Researcher: The target is a metal dependent phosphohydrolase from Clostridiaceae: MVYNKIKDFGGGDMNSLALKIAWDVHKNQKRKGSNAPYIIHPIEVAVILLENGADEDLITAGLLHDTLEDITSGRAELLKLIKANFSKRVVNIVLAVSEQEKISINRTLTRSEKINTWRVRKQESIDKLKISDLDVKMLSCADKLSNVRSMIEDYKMMKDNLWTMFNAGYDDQKWYYTEILKVFKDLNNYPMYKELEYKVNLLFR

The starting nanobody, numbered sequentially along its chain, is: QLQLVESGGGLVQAGGSMRLSCAASSNIIDAIVGWHRQAPGKQRELVAKISDDGTEYADSVKGRFTISRDNTKNTVYLQMNSLKVEDTAVYYCAARSERYRGIVWGQGTQVTVSS

This is the structural model for those sequences.
């Protein structure tokens, strides 16, 4: 059903190819003992983007956005395949989002920063997102909405115990999502931003 | 799809020891794995967790329980020593990774501590 909606709206053959690539990457990607690929998240991101008026290239980037991050071998071959089958714009969005999600600290940390390296990494991610273009911000907003939707469902069962399952606790998570809302405020007329804002406020009330 | 199966529960006398196992169907090396417990009429609570950042314990079990991970077996253990009647609960294994959507839960294993 969700696949058919994407296919019908997103130009058919291109979105179908992107979906197949995402599936094949997760299917063929093995980490020690890994099972079948997990594809629900990129599909949800693509649907959110479609519902918010994204064009075919941006929707396609949404389907592909985790593939370069998730692959452990053959990244150069995968990138070559993506470049051969999709526009320069799609490739650039996927690369920019991949870089955004994989922040490495390459500088000497202060003593206080070493105490909370998670927050240092997230601050650098936020700073990078602030200067990114609209395509990257829209995809990242849809990505964060998919994550917060999942956190709301887990909160129904776990309540405040939810935060024990995160590397950073309630206060750090609240800080991060509050900053994310500020970064995306130019998207405030999009349904996905309105939902994200509502759900972040609900989760961290 | 990641699946978690708990084992090792049962009946134990107060002051005794027990080890629970959480076997994962796939690699959990990048995951946060937690042992939670739920006593009758109570909310489910974190007992212990292990991640790349280390381990964390509920105050009620500190010094008595130890969480550990064997990456070669994709298994997380909870060693429970000096067990008390109030430790009686269903113990659940849970895992979360930024690469998976949501938290995955096992089916639970009953631990009963008799006086």

Modeller: All the structures and binding outcomes here are computed predictions, not measurements.

Researcher: What's the verdict on S51E in the nanobody?

Modeller: Unfavourable, with weaker predicted binding. Ser51 in CDR2 has no stable contact with the target, and the glutamate mutant cannot be placed reliably, so the contacts offer no explanation.

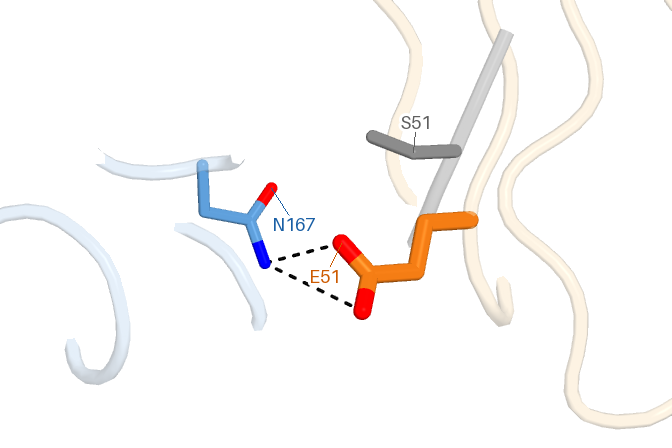
S51E near target Asn167, with the old side chain in gray, the new one in orange and target residues in blue. These views use one predicted model apiece and draw its polar contacts as dashes; the text counts only contacts that most of the models share.

Researcher: What's the binding verdict on I32R?

Modeller: Much weaker predicted binding. Ile32 in CDR1 rests against target Met165, Phe166 and Asn167, whereas arginine gives no dependable pose. A long, charged side chain probably suits this largely hydrophobic patch poorly.

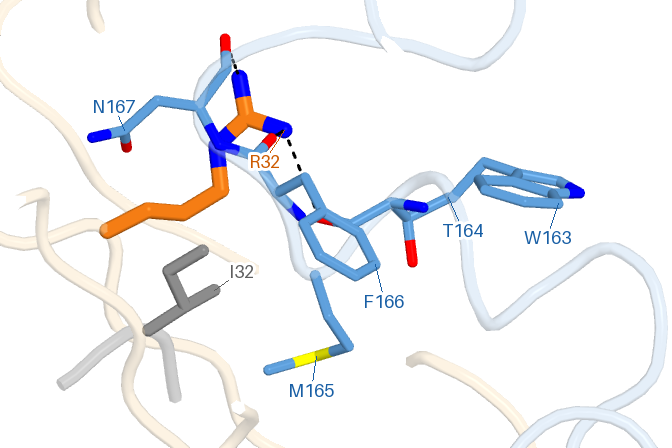
I32R beside target Met165, Phe166 and Asn167.

Researcher: How does R99W affect affinity?

Modeller: Predicted affinity decreases. Arg99 in CDR3 only grazes target Tyr38 and Asp70, and the mutant's placement is uncertain. Tryptophan may be too bulky, or the positive charge may matter.

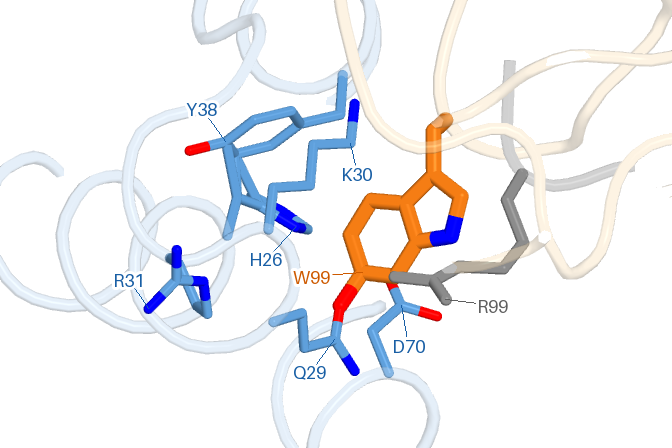
R99W with nearby target residues, including Tyr38 and Asp70.

Researcher: What does R101L do to complex formation?

Modeller: It is predicted to be disfavoured. Arg101 in CDR3 forms a salt bridge with target Glu44, hydrogen-bonds to the Ser146 backbone and touches Ser150. Leucine can make neither polar interaction, which may explain why no convincing pose emerges.

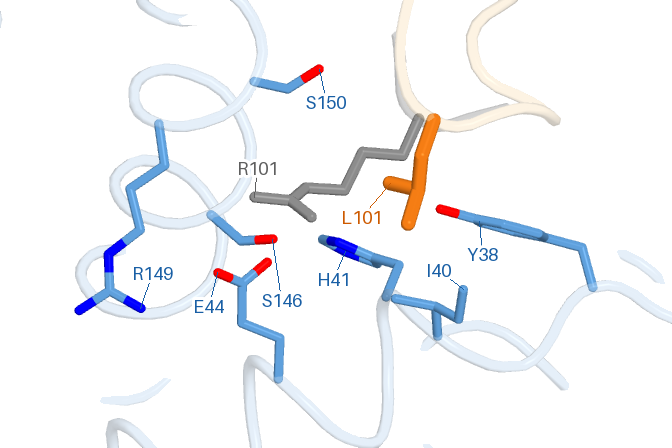
R101L overlaid on the parent's pose, near target Glu44, Ser146 and Ser150.

Researcher: Does G34M compromise binding relative to the parent sequence?

Modeller: Yes, modelled binding weakens. Gly34 in CDR1 just brushes target Met165, and the mutant has no reliable pose. There may be little room for a side chain.

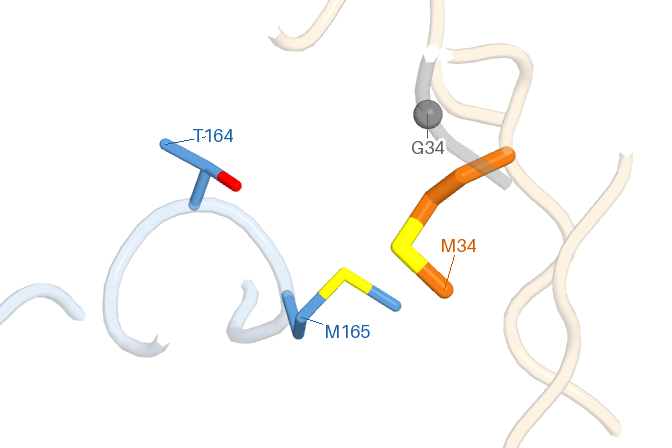
G34M beside target Thr164 and Met165.

Researcher: What's the verdict on G34L?

Modeller: Unfavourable, with weaker predicted binding. Leucine also leaves the pose uncertain, consistent with crowding near target Met165. The starting design remains the parent sequence.

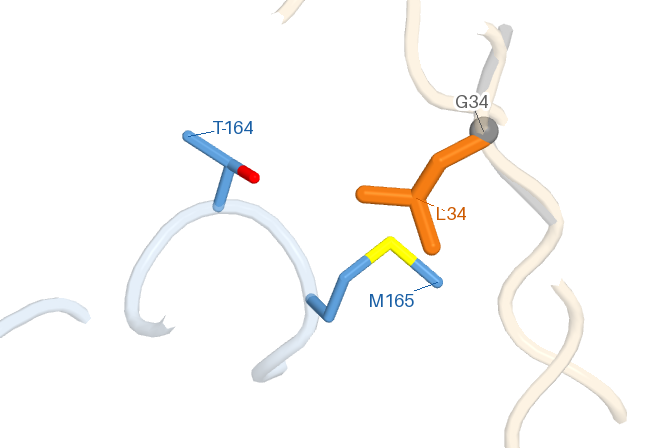
G34L overlaid on the parent's pose, beside target Thr164 and Met165.

Researcher: And the binding verdict on R96L?

Modeller: Favourable: stronger predicted binding, so R96L joins the parent sequence. Both side chains at this CDR3 position lie against target Met165 and Phe166, but leucine plausibly fits better because it brings no charge to that nonpolar surface. The pose shifts, adding salt bridges from binder Glu98 and Arg99 to target Arg121 and Asp66, respectively, while binder Ile32 loses its packing against Met165.

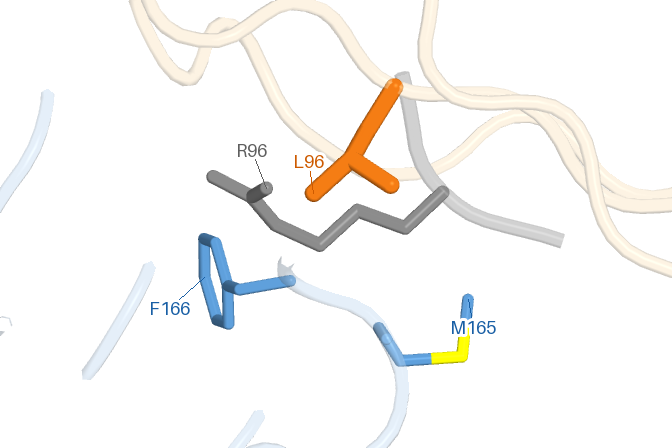
R96L beside target Met165 and Phe166.

Researcher: Evaluate the effect of Y100F on affinity.

Modeller: Computed affinity decreases. Tyr100 in CDR3 nestles against target Asn147, Ser150, Met151 and Phe166, and hydrogen-bonds to Asp154. With phenylalanine, the pose shifts and the ring holds no lasting contact, suggesting that the hydroxyl helps seat it.

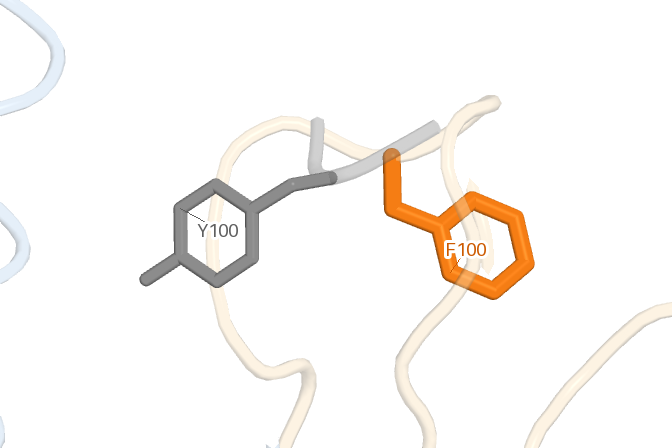
Y100F, with the parent binder overlaid on the mutant's pose.

Researcher: Predict the effect of S26R on complex formation.

Modeller: It is predicted to be disfavoured. Ser26 in CDR1 lightly touches target Thr72. Arginine gains a hydrogen bond to the target's Asp70 backbone, but binder Trp105 loses its packing against target Met165. The new bond may not repay that loss.

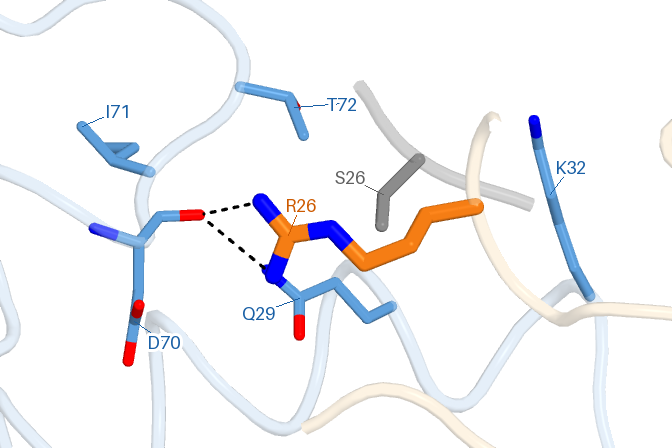
S26R near target Asp70, Ile71 and Thr72.

Researcher: Does S51E compromise binding now that the parent sequence carries R96L?

Modeller: No, it's a predicted improvement, and it is kept. Binder Ser51 now hydrogen-bonds to target Asn167. Glutamate retains that bond and, as the pose shifts, adds salt bridges to target Arg111 and Lys114. The same mutation hurt earlier, so R96L probably positions CDR2 where an acid can use this basic patch.

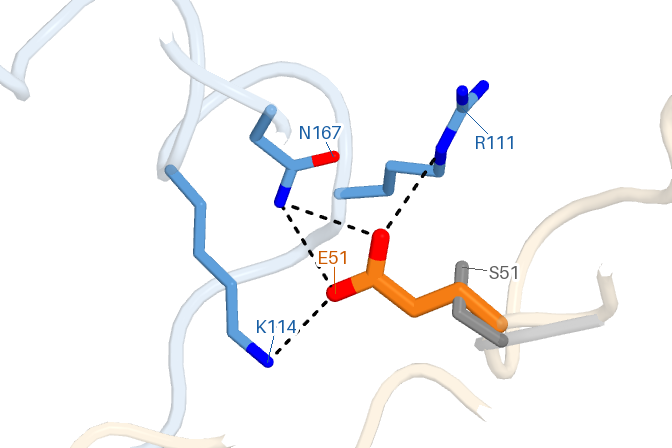
S51E near target Arg111, Lys114 and Asn167, with the parent binder overlaid on the mutant's pose.

Researcher: What's the verdict on E98D?

Modeller: Neutral. Predicted binding is about the same, and Glu98 stays. Its salt bridges to target Arg121 and Lys122 fade to glancing contacts with the shorter aspartate. A new hydrogen bond from binder Asp52 to the target's Arg111 backbone may compensate, or those bridges may contribute little.

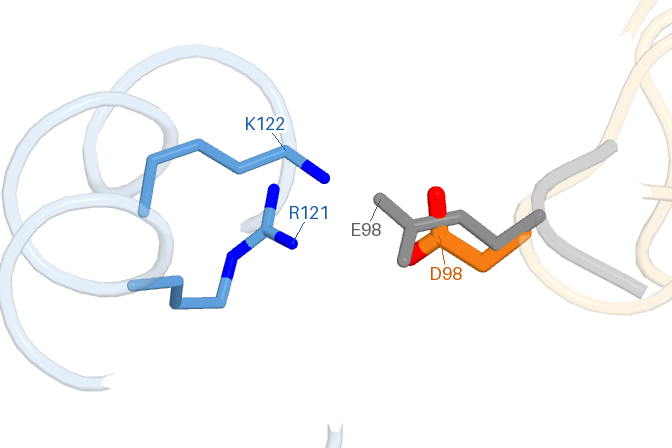
E98D beside target Arg121 and Lys122.

Researcher: What's the binding verdict on G34V?

Modeller: Unfavourable: weaker modelled binding. Valine presses against target Met165, which glycine only skims, but binder Ile32 loses that contact. Binder Arg44 and Trp105 also lose hydrogen bonds to target Met157 and Asp154. Despite gains in CDR3, the added bulk seems to disturb the surrounding fit.

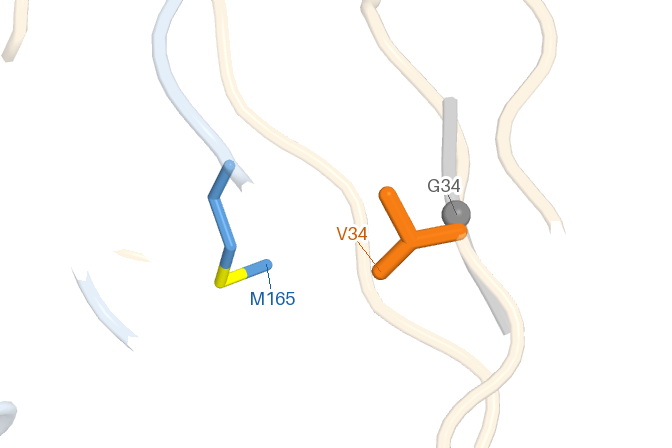
G34V beside target Met165.

Researcher: How does G34I affect affinity?

Modeller: Predicted affinity falls sharply. Glycine's light touch on target Met165 gives way to a complex with no trustworthy pose. Methionine, leucine, valine and isoleucine all fare worse than glycine, so space probably matters more here than hydrophobicity.

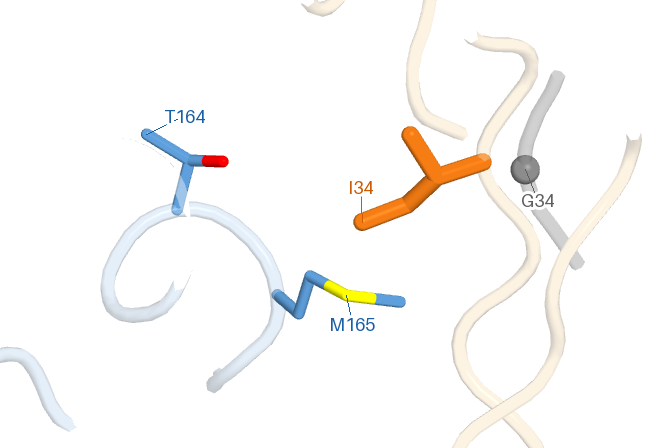
G34I beside target Thr164 and Met165.

Researcher: What does A31L do to complex formation?

Modeller: It is predicted to be favoured, and A31L is carried forward. Ala31 in CDR1 has no persistent contact and leucine scarcely reaches target Asn35, so local contacts explain little. The benefit may come from a shifted pose, in which binder Arg99 regains its salt bridge to target Asp66 and binder Tyr100 engages target Asn147.

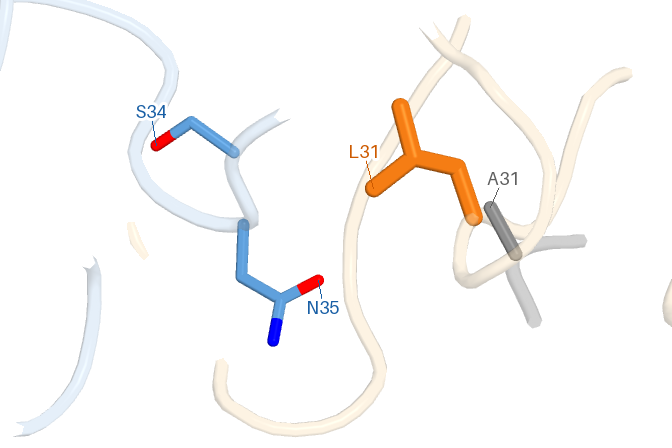
A31L near target Ser34 and Asn35.

Researcher: Does I103T compromise binding relative to the parent sequence?

Modeller: No, predicted binding improves, and I103T is kept. Ile103 in CDR3 sits against target Asp154 and Met165. Threonine still touches the methionine and hydrogen-bonds to the aspartate, while binder Tyr100 gives up its own bond to that residue. A small, partly polar side chain seems suited to this boundary between charged and hydrophobic surface.

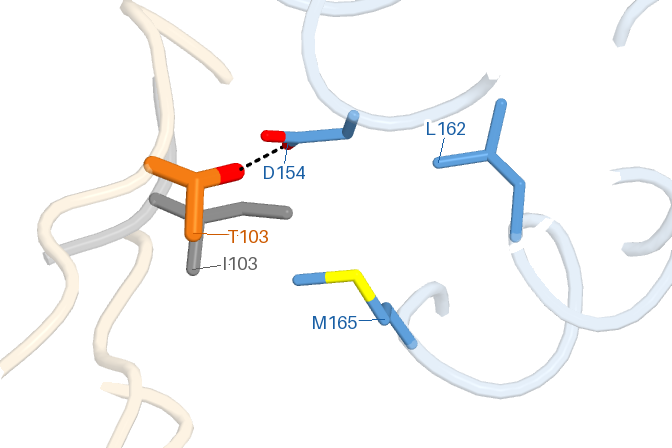
I103T near target Asp154, Leu162 and Met165.

Researcher: What's the verdict on K49S?

Modeller: Unfavourable, with far weaker predicted binding. Lys49 in CDR2 hydrogen-bonds to the backbone of target Thr164 and Phe166, despite lying near the like charge of Arg111. Serine yields no reliable pose. It is probably too short to make those bonds, which seem to outweigh any repulsion.

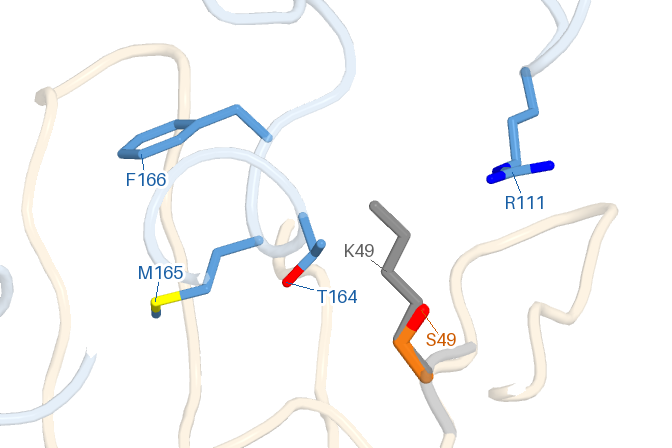
K49S overlaid on the parent's pose, near target Arg111, Thr164 and Phe166.

Researcher: Which design is best overall?

Modeller: R96L+S51E+A31L+I103T, which has a confidently modelled interface and far better predicted binding than the start: QLQLVESGGGLVQAGGSMRLSCAASSNIIDLIVGWHRQAPGKQRELVAKIEDDGTEYADSVKGRFTISRDNTKNTVYLQMNSLKVEDTAVYYCAALSERYRGTVWGQGTQVTVSS

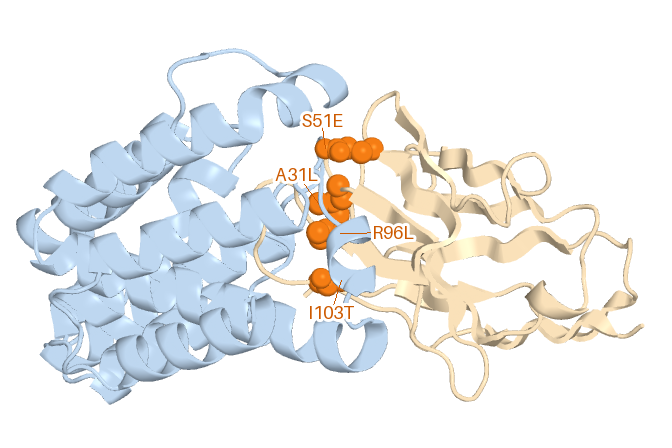
The final complex, with the target in pale blue, the binder in pale orange and the mutated side chains as orange spheres.

Researcher: What does this target want from a binder?

Modeller: The predictions favour nonpolar contact around target Met165 and Phe166, supplied by binder Leu96, Tyr100 and Trp105. Polar partners surround that patch: binder Thr103 and Trp105 hydrogen-bond to target Asp154, and the long Lys49 reaches the target's backbone. With Leu96 present, they favour an acid at binder position 51, facing target Arg111 and Lys114. They also favour arginines at 99 and 101, which end up paired with target Glu101 and Asp66, and leucine at 31, perhaps indirectly.

In the binder, the predictions argue against adding bulk at Gly34, placing arginine at 26 or 32, shortening Lys49 to serine and removing the Tyr100 hydroxyl.